Researcher: The target is a MoaD/ThiS family protein from Myxococcia: MCWQTWRTILKVKASFFGPIKRPWPEQSRQLEVGEGCTVEQLLSGLGYSPQDMRRVAVVRNGKRASLGTGLEEGDDLRFVLLAGGG

The starting nanobody, numbered sequentially, is: EVQLVESGGGLVQTGGSLRLSCTASGSTSDILFMGWYRQVPGTQYELVAGIFDDGDIRYEDSVKGRFTISRDNAKNTLYLQMNSLKPEDTGMYYCAGVLLRTLKFSWGQGTQVTVSS

Backbone model:
Amino acid sequence: MCWQTWRTILKVKASFFGPIKRPWPEQSRQLEVGEGCTVEQLLSGLGYSPQDMRRVAVVRNGKRASLGTGLEEGDDLRFVLLAGGG
Amino acid sequence: EVQLVESGGGLVQTGGSLRLSCTASGSTSDILFMGWYRQVPGTQYELVAGIFDDGDIRYEDSVKGRFTISRDNAKNTLYLQMNSLKPEDTGMYYCAGVLLRTLKFSWGQGTQVTVSS
């Protein structure tokens, strides 16, 4: 459980692009997540369903990444909505 | 910046086929994703089919088995083969591209597809 675990805390930056519904008003925010957290777990904690995740592209540190990718300290995560809501 | 030019739209009868083409020019080496979007009159845009730089493909459920997306990287051209066309496929089809570095969408001018009963 990415958000509820007493583990080493990682700081990552998350940015949202395209016509995606953001979890907050600003485009980017720094997040604190537990060591061992994956991209999928981060998105789930932000309220994205599995269906939503099939319509999101993830770019980690300038390269496309999968939902199963483990997060690391200092990661720059960029999320792109490929399909409109609904 | 990437420029996208679509072609291949037209009028076709139910059950017919069309092949759309989209040629990209400009900063094409940085394209993360290219896709076809459609706007049906009175509705919002929807992703019909798309392909990533690594060959990963996405289709909208209603077109699976009927439409095939493909890409010729040497020609920077994206294709959409549309078979078994239905009147509900009628709409303006747009090519879109997403650059890896900016994550901004670039859009073509659109090409009209009209399917008569």
């Amino acid at each position: 459980m990415c958000w509820q675990t007493w583990r080493t805390i990682l700081k990552v930056k998350a940015s949202f692009f395209g016509p995606i519904k953001r979890p907050w008003p600003e485009q980017s925010r720094q997040l604190e997540v537990g060591e061992g957290c994956t991209v999928e777990q981060l998105l789930s904690g932000l309220g994205y369903s599995p269906q939503d995740m099939r319509r999101v592209a993830v770019v980690r540190n300038g390269k496309r990444a999968s939902l199963g990718t483990g997060l690391e300290e200092g990661d720059d995560l960029r999320f792109v909505l490929l399909a409109g809501g609904g | 910046e990437v420029q996208l030019v679509e072609s291949g739209g037209g009028l076709v009868q139910t059950g017919g086929s069309l092949r759309l083409s989209c040629t990209a020019s400009g900063s094409t080496s940085d394209i993360l994703f290219m896709g076809w979007y459609r706007q049906v009159p009175g509705t919002q845009y929807e992703l019909v089919a798309g392909i990533f730089d690594d060959g990963d493909i996405r289709y909208e459920d209603s077109v699976k088995g009927r439409f095939t997306i493909s890409r010729d990287n040497a020609k920077n051209t994206l294709y959409l083969q549309m078979n078994s066309l239905k009147p509900e496929d009628t709409g303006m089809y747009y090519c879109a591209g997403v650059l890896l570095r900016t994550l901004k969408f670039s859009w073509g001018q659109g090409t009209q597809v009209t399917v008569s009963s």

Modeller: All structures and binding effects here are predictions rather than measurements, and may be mistaken.

Researcher: The first variant changes the binder's D to P at position 56, L to P at 100 and F to W at 105. The original residues respectively form a salt bridge with target R64 and touch target V59 and V80. What happens to binding strength?

Modeller: It is predicted to fall sharply, with no reliable bound arrangement. Losing the salt bridge or constraining the loops with proline could contribute, but the effects can't be separated.

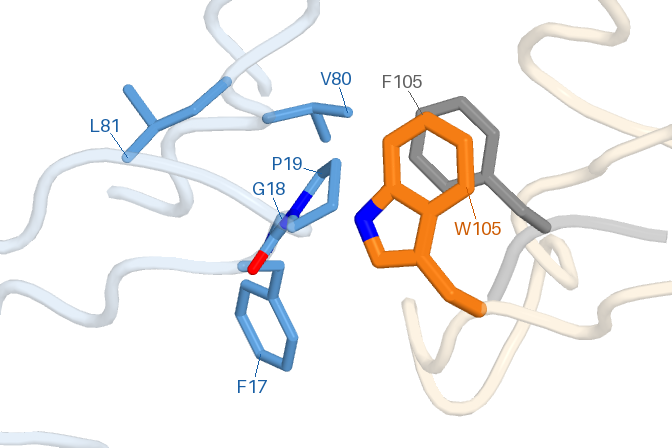
F to W at position 105 near target F17, V80 and L81, with the old side chain gray, the new one orange and target residues blue. Dashes in these pictures mark polar contacts in a single prediction; a bond that most other predictions lack is treated as absent in the text.

Researcher: Binder L32, in CDR1, rests against target R64. Is binding preserved, improved or reduced by L to D at position 32?

Modeller: Greatly reduced, in the prediction, and no convincing complex forms. An acid beside arginine looks attractive, but leucine probably covers the arginine's hydrocarbon stem, which short, charged aspartate does poorly.

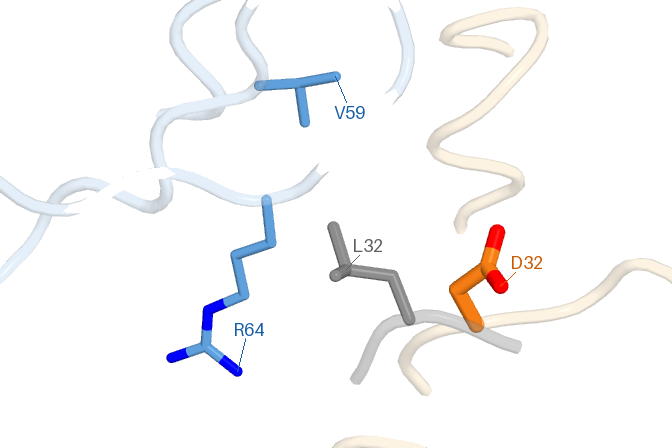
L to D at position 32, with target V59 and R64.

Researcher: Binder V98, in CDR3, only grazes target V80. Is V to I at position 98 beneficial?

Modeller: Yes, predicted binding improves, and this variant becomes the reference for further mutations. I98 reaches target L82, its extra carbon probably filling a gap. Binder Y37 gains target A83 and G84, while binder F105 trades target V80 for G84.

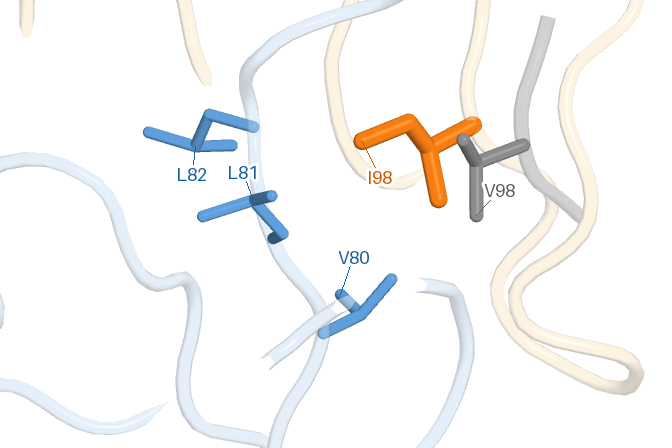
V to I at position 98, with target V80, L81 and L82.

Researcher: Binder R58, in CDR2, lies near another positive charge, target R64. How does R to A at position 58 affect binding?

Modeller: Computed binding weakens. A58 holds no lasting contact, binder Y37 loses target G84, and binder I98 loses target L82. Removing the repulsion apparently doesn't make up for losing a long side chain.

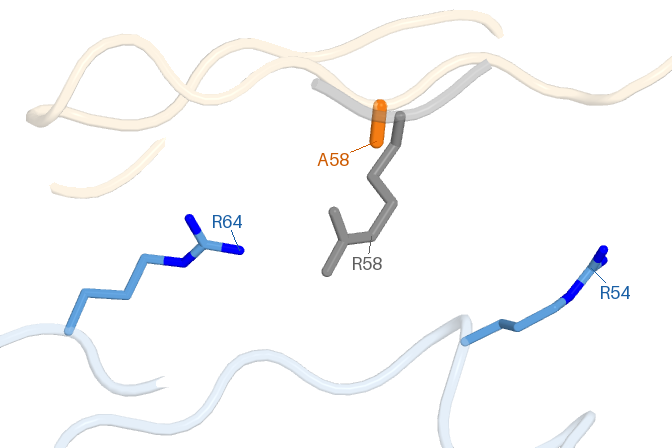
R to A at position 58, with target R54 and R64.

Researcher: Does binding hold up with F to S at position 33, R to S at 58 and L to F at 100? Binder F33 touches target L82, R58 is near target R64, and L100 meets target V59 and G62.

Modeller: It is predicted to be far weaker, with no settled placement on the target. Stripping aromatic cover from target L82 may matter, though any of these mutations could contribute.

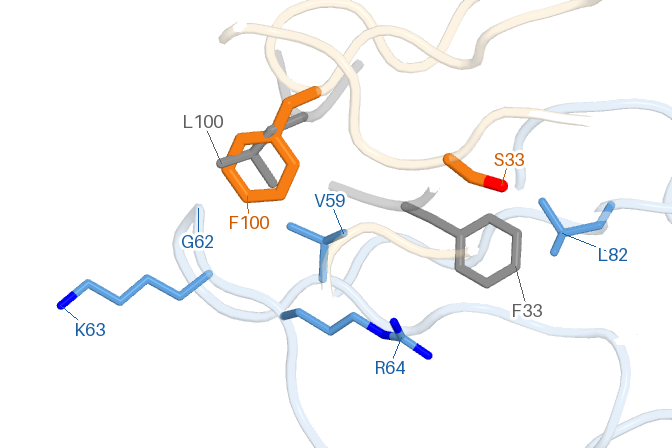
L to F at position 100 and F to S at 33, with target V59, G62 and L82.

Researcher: Does F to Y at position 33 help, given that this CDR1 ring lies against target L82?

Modeller: No, it is predicted to be detrimental. Y33 still touches L82, and binder D61 gains a salt bridge to target R54. However, binder Y37 loses target A83 and G84, and binder D56 loses its packing against target R64. Accommodating the hydroxyl may shift the interface.

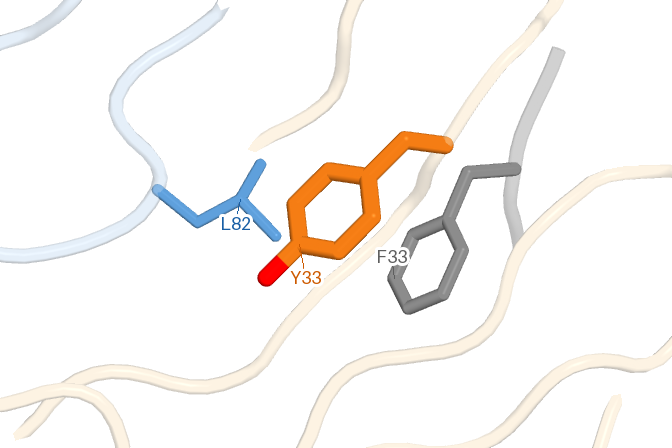
F to Y at position 33, with target L82.

Researcher: In the reference, binder L32 touches target V59 and R64. What is the impact of L to W at position 32?

Modeller: Predicted binding strength decreases. W32 adds target A57 and V80, and binder L47 reaches target L82. Yet binder I98 loses L82, and binder Y37 and F105 lose target G84. The bulky ring seems to gain its contacts at the expense of the fit elsewhere.

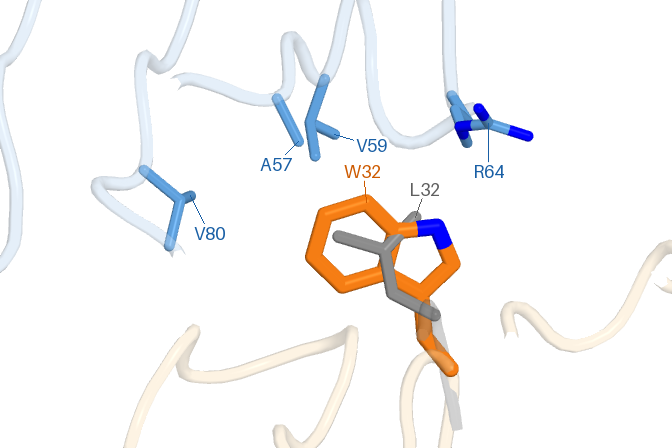
L to W at position 32, with target A57, V59, R64 and V80.

Researcher: Take L to M at position 32, R to Y at 101 and L to D at 103. Binder L32 touches target V59 and R64, R101 brushes target R78, and L103 nestles against target F17, R78 and V80. Is binding kept, improved or reduced?

Modeller: Heavily reduced, as modelled, with no dependable complex. I suspect the charge placed at a largely hydrophobic patch by D103, but this variant doesn't isolate it.

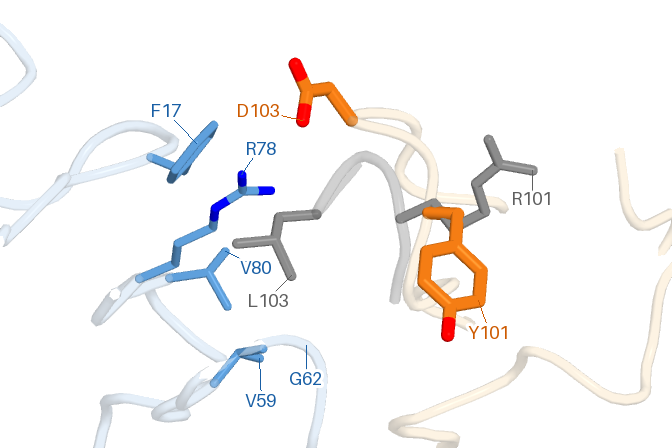
L to D at position 103 and R to Y at 101, overlaid on the reference complex near target F17, R78 and V80.

Researcher: Is L to G at position 103, the CDR3 leucine against target F17, R78 and V80, an advantage?

Modeller: No, the predicted loss is large. G103 only skims target F17, and binder Y37 loses target G84. Binder R101 gains a backbone hydrogen bond to target R78, which apparently can't replace leucine's hydrophobic packing.

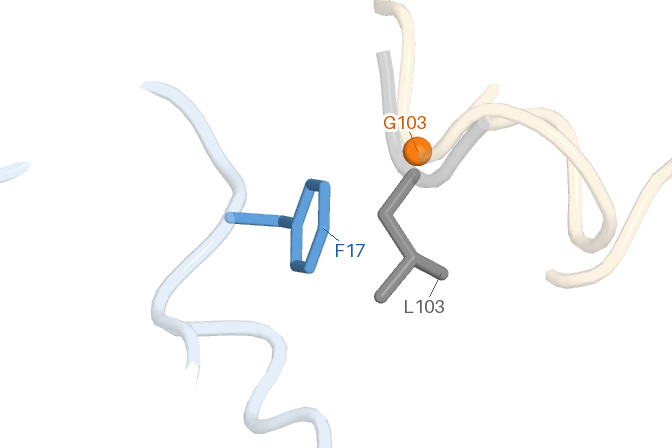
L to G at position 103 near target F17, with the old binder overlaid on the new arrangement.

Researcher: Binder F52, in CDR2, contacts target A57, R64 and L82. What does F to Y at position 52 do?

Modeller: Predicted binding strengthens, so the reference now carries Y52 as well as I98. The ring keeps the same partners. Its hydroxyl may suit the partly polar surroundings, but the contacts don't explain the gain.

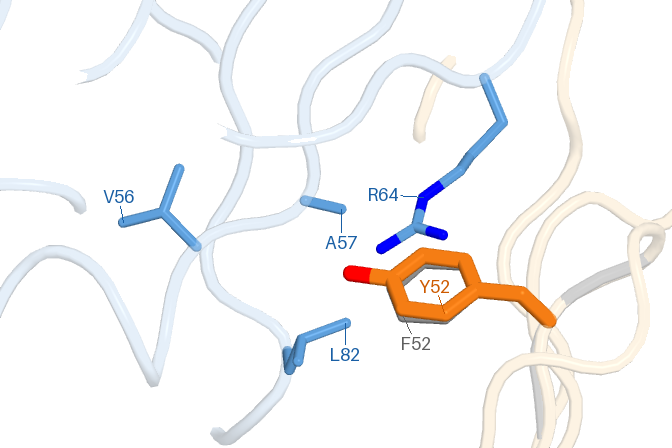
F to Y at position 52, with target A57, R64 and L82.

Researcher: Is binding preserved after L to M at position 32, Y to W at 52 and T to M at 102? Binder L32 meets target V59 and R64, Y52 meets target A57, R64 and L82, and T102 grazes target F17.

Modeller: It is expected to drop steeply, and no clear binding mode emerges. Tryptophan might crowd the site, though either methionine could share responsibility.

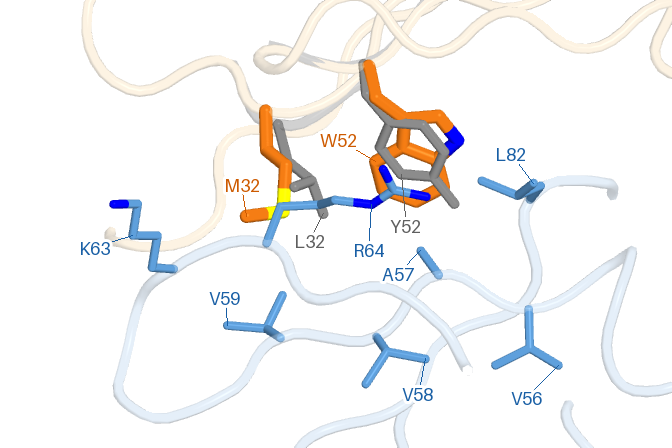
Y to W at position 52 and L to M at 32, overlaid on the reference complex near target A57, V59, R64 and L82.

Researcher: Is there a benefit in Y to A at position 52, R to N at 58 and L to I at 103? Binder Y52 covers target A57, R64 and L82, R58 neighbours target R64, and L103 touches target F17, R78 and V80.

Modeller: No, predicted binding is much poorer, leaving the binder's placement uncertain. Removing the ring at 52 is a plausible cause, confounded by the other mutations.

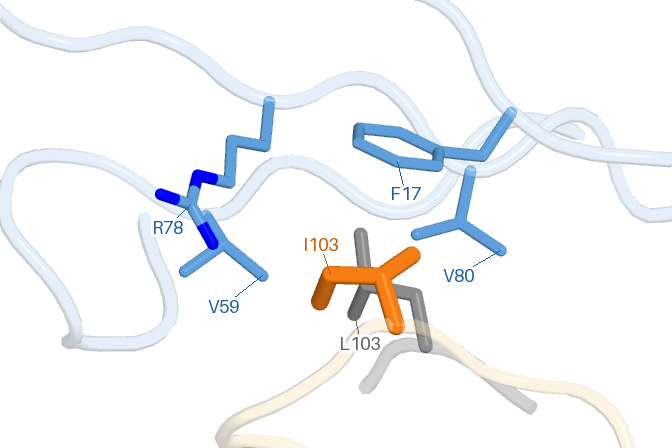
L to I at position 103, with target F17, R78 and V80.

Researcher: How does binding respond to R to K at position 58, where the arginine sits near target R64?

Modeller: Predicted strength is about the same, so the reference keeps arginine. K58 hydrogen-bonds to the backbone of target R54 and touches target L82, without an evident net gain. One long, positive side chain seems to substitute for another.

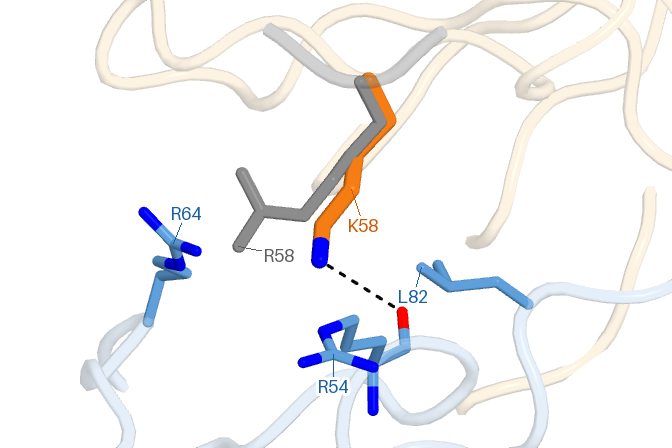
R to K at position 58, with target R54, R64 and L82.

Researcher: Does L to P at position 32, against target V59 and R64, preserve, improve or reduce binding?

Modeller: It severely reduces predicted binding, and no credible complex appears. Proline probably lacks leucine's reach and may distort CDR1.

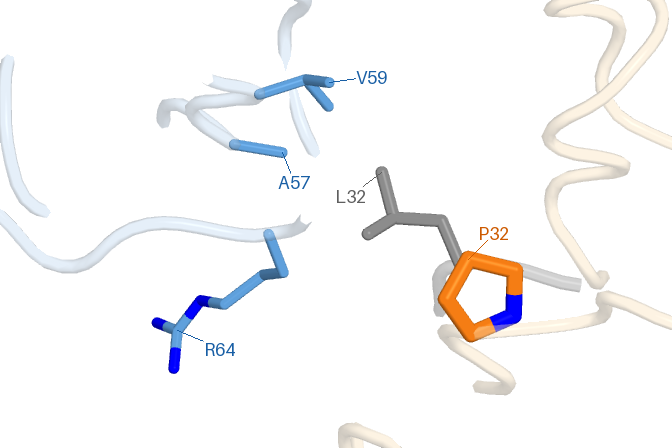
L to P at position 32, overlaid on the reference complex near target A57, V59 and R64.

Researcher: Consider Y to L at position 52, D to E at 53 and T to I at 102. Binder Y52 contacts target A57, R64 and L82, while D53 just brushes target R64 and T102 target F17. Is the combination helpful?

Modeller: No, it is modelled as highly detrimental, without a well-defined interface. Leucine may poorly replace a flat ring, but no single mutation can be blamed.

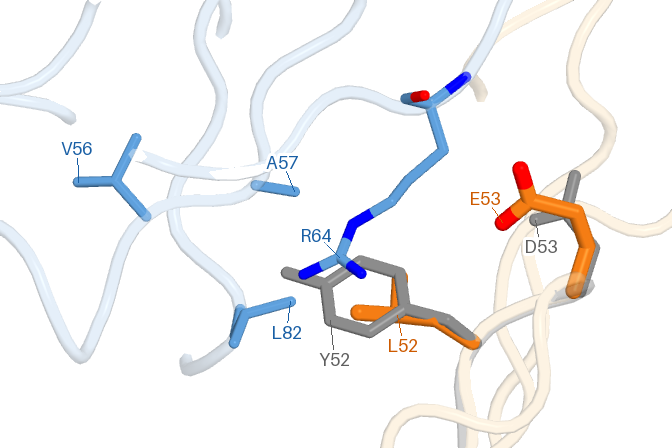
Y to L at position 52 and D to E at 53, overlaid on the reference complex near target A57, R64 and L82.

Researcher: What is the effect of L to D at position 103 alone, where leucine meets target F17, R78 and V80?

Modeller: Computed binding falls drastically, with no trustworthy bound structure. Despite the nearby arginine, this patch appears to need a hydrophobic side chain, as the glycine variant also suggests.

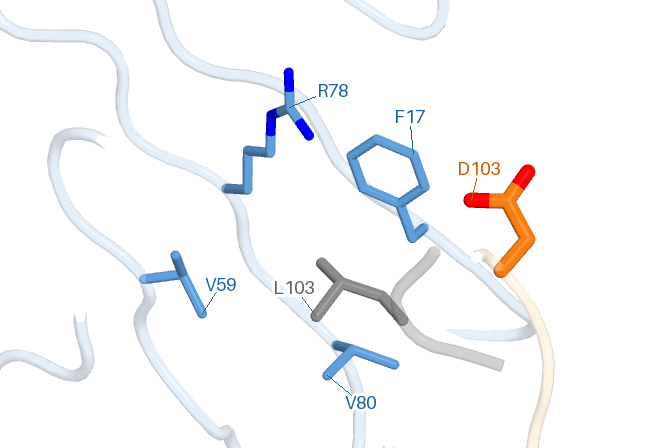
L to D at position 103, overlaid on the reference complex near target F17, R78 and V80.

Researcher: Binder D56 lies against target R64 and forms a salt bridge with it. Is binding maintained with D to Q at position 56?

Modeller: It is greatly reduced in the prediction. Q56 keeps only a hydrogen bond to R64. Binder R58 leaves that arginine's vicinity and hydrogen-bonds to the backbone of target R54, while binder L32 loses target V59 and binder I98 loses target L82. The negative charge probably anchors CDR2 and steadies the surrounding packing.

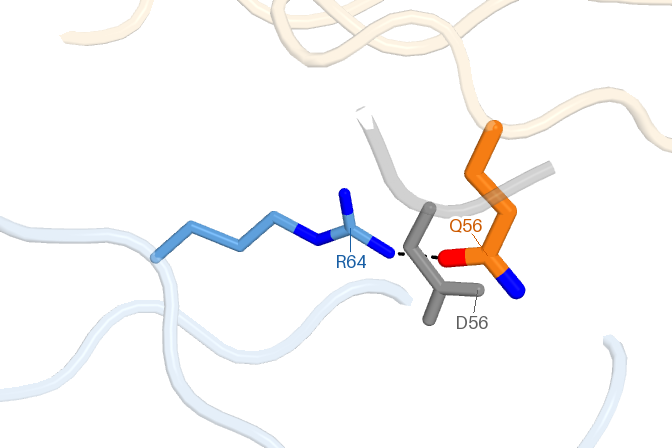
D to Q at position 56, with target R64.

Researcher: Are D to N at position 53, R to Y at 58 and F to H at 105 beneficial together? Binder D53 grazes target R64, R58 sits near that same charge, and F105 lightly touches target L81 and L82.

Modeller: Yes, predicted binding improves, making this the reference. N53 still only grazes R64. Y58 lies against target R54, R55 and L82 and hydrogen-bonds to R55. H105 hydrogen-bonds to the backbone of target L82 and touches target G84, while binder L100 loses target G62. Relieved repulsion and new hydrogen bonds probably help, but the credit belongs to the combination.

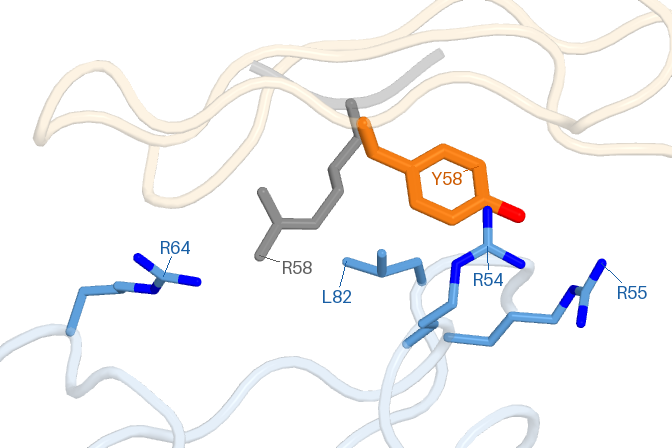
R to Y at position 58, with target R54, R55, R64 and L82.

Researcher: Which design is best overall?

Modeller: That one, carrying Y52, N53, Y58, I98 and H105. It is predicted to bind far better than the start, through a confidently modelled interface: EVQLVESGGGLVQTGGSLRLSCTASGSTSDILFMGWYRQVPGTQYELVAGIYNDGDIYYEDSVKGRFTISRDNAKNTLYLQMNSLKPEDTGMYYCAGILLRTLKHSWGQGTQVTVSS

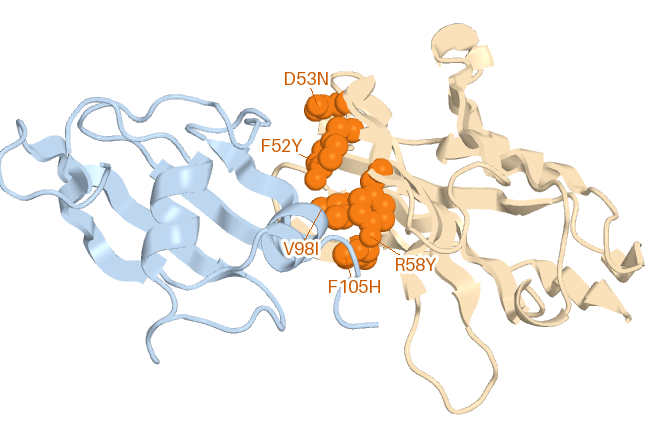
The final complex, with the target pale blue, the binder pale orange and side chains that differ from the start as orange spheres.

Researcher: What does this target want from a binder?

Modeller: The predictions favor surrounding target L82 with aromatic and aliphatic side chains: binder F33, Y37, L47, Y52, Y58 and I98, with Y37 and H105 hydrogen-bonding to its backbone. They favor acids facing the target's arginines, with binder D54 and D56 at R64, E60 at R55 and D61 at R54, although only D56 is probed by mutation. Leucine suits binder position 32, against target V59 and R64, and position 103, against target F17, R78 and V80.

They argue against putting aspartate at either leucine just because an arginine is near, replacing D56 with neutral glutamine, trimming away the side chain at 58 or 103, or placing proline or tryptophan at 32. Even a hydroxyl depends on its site: tyrosine is preferred at 52, but phenylalanine at 33.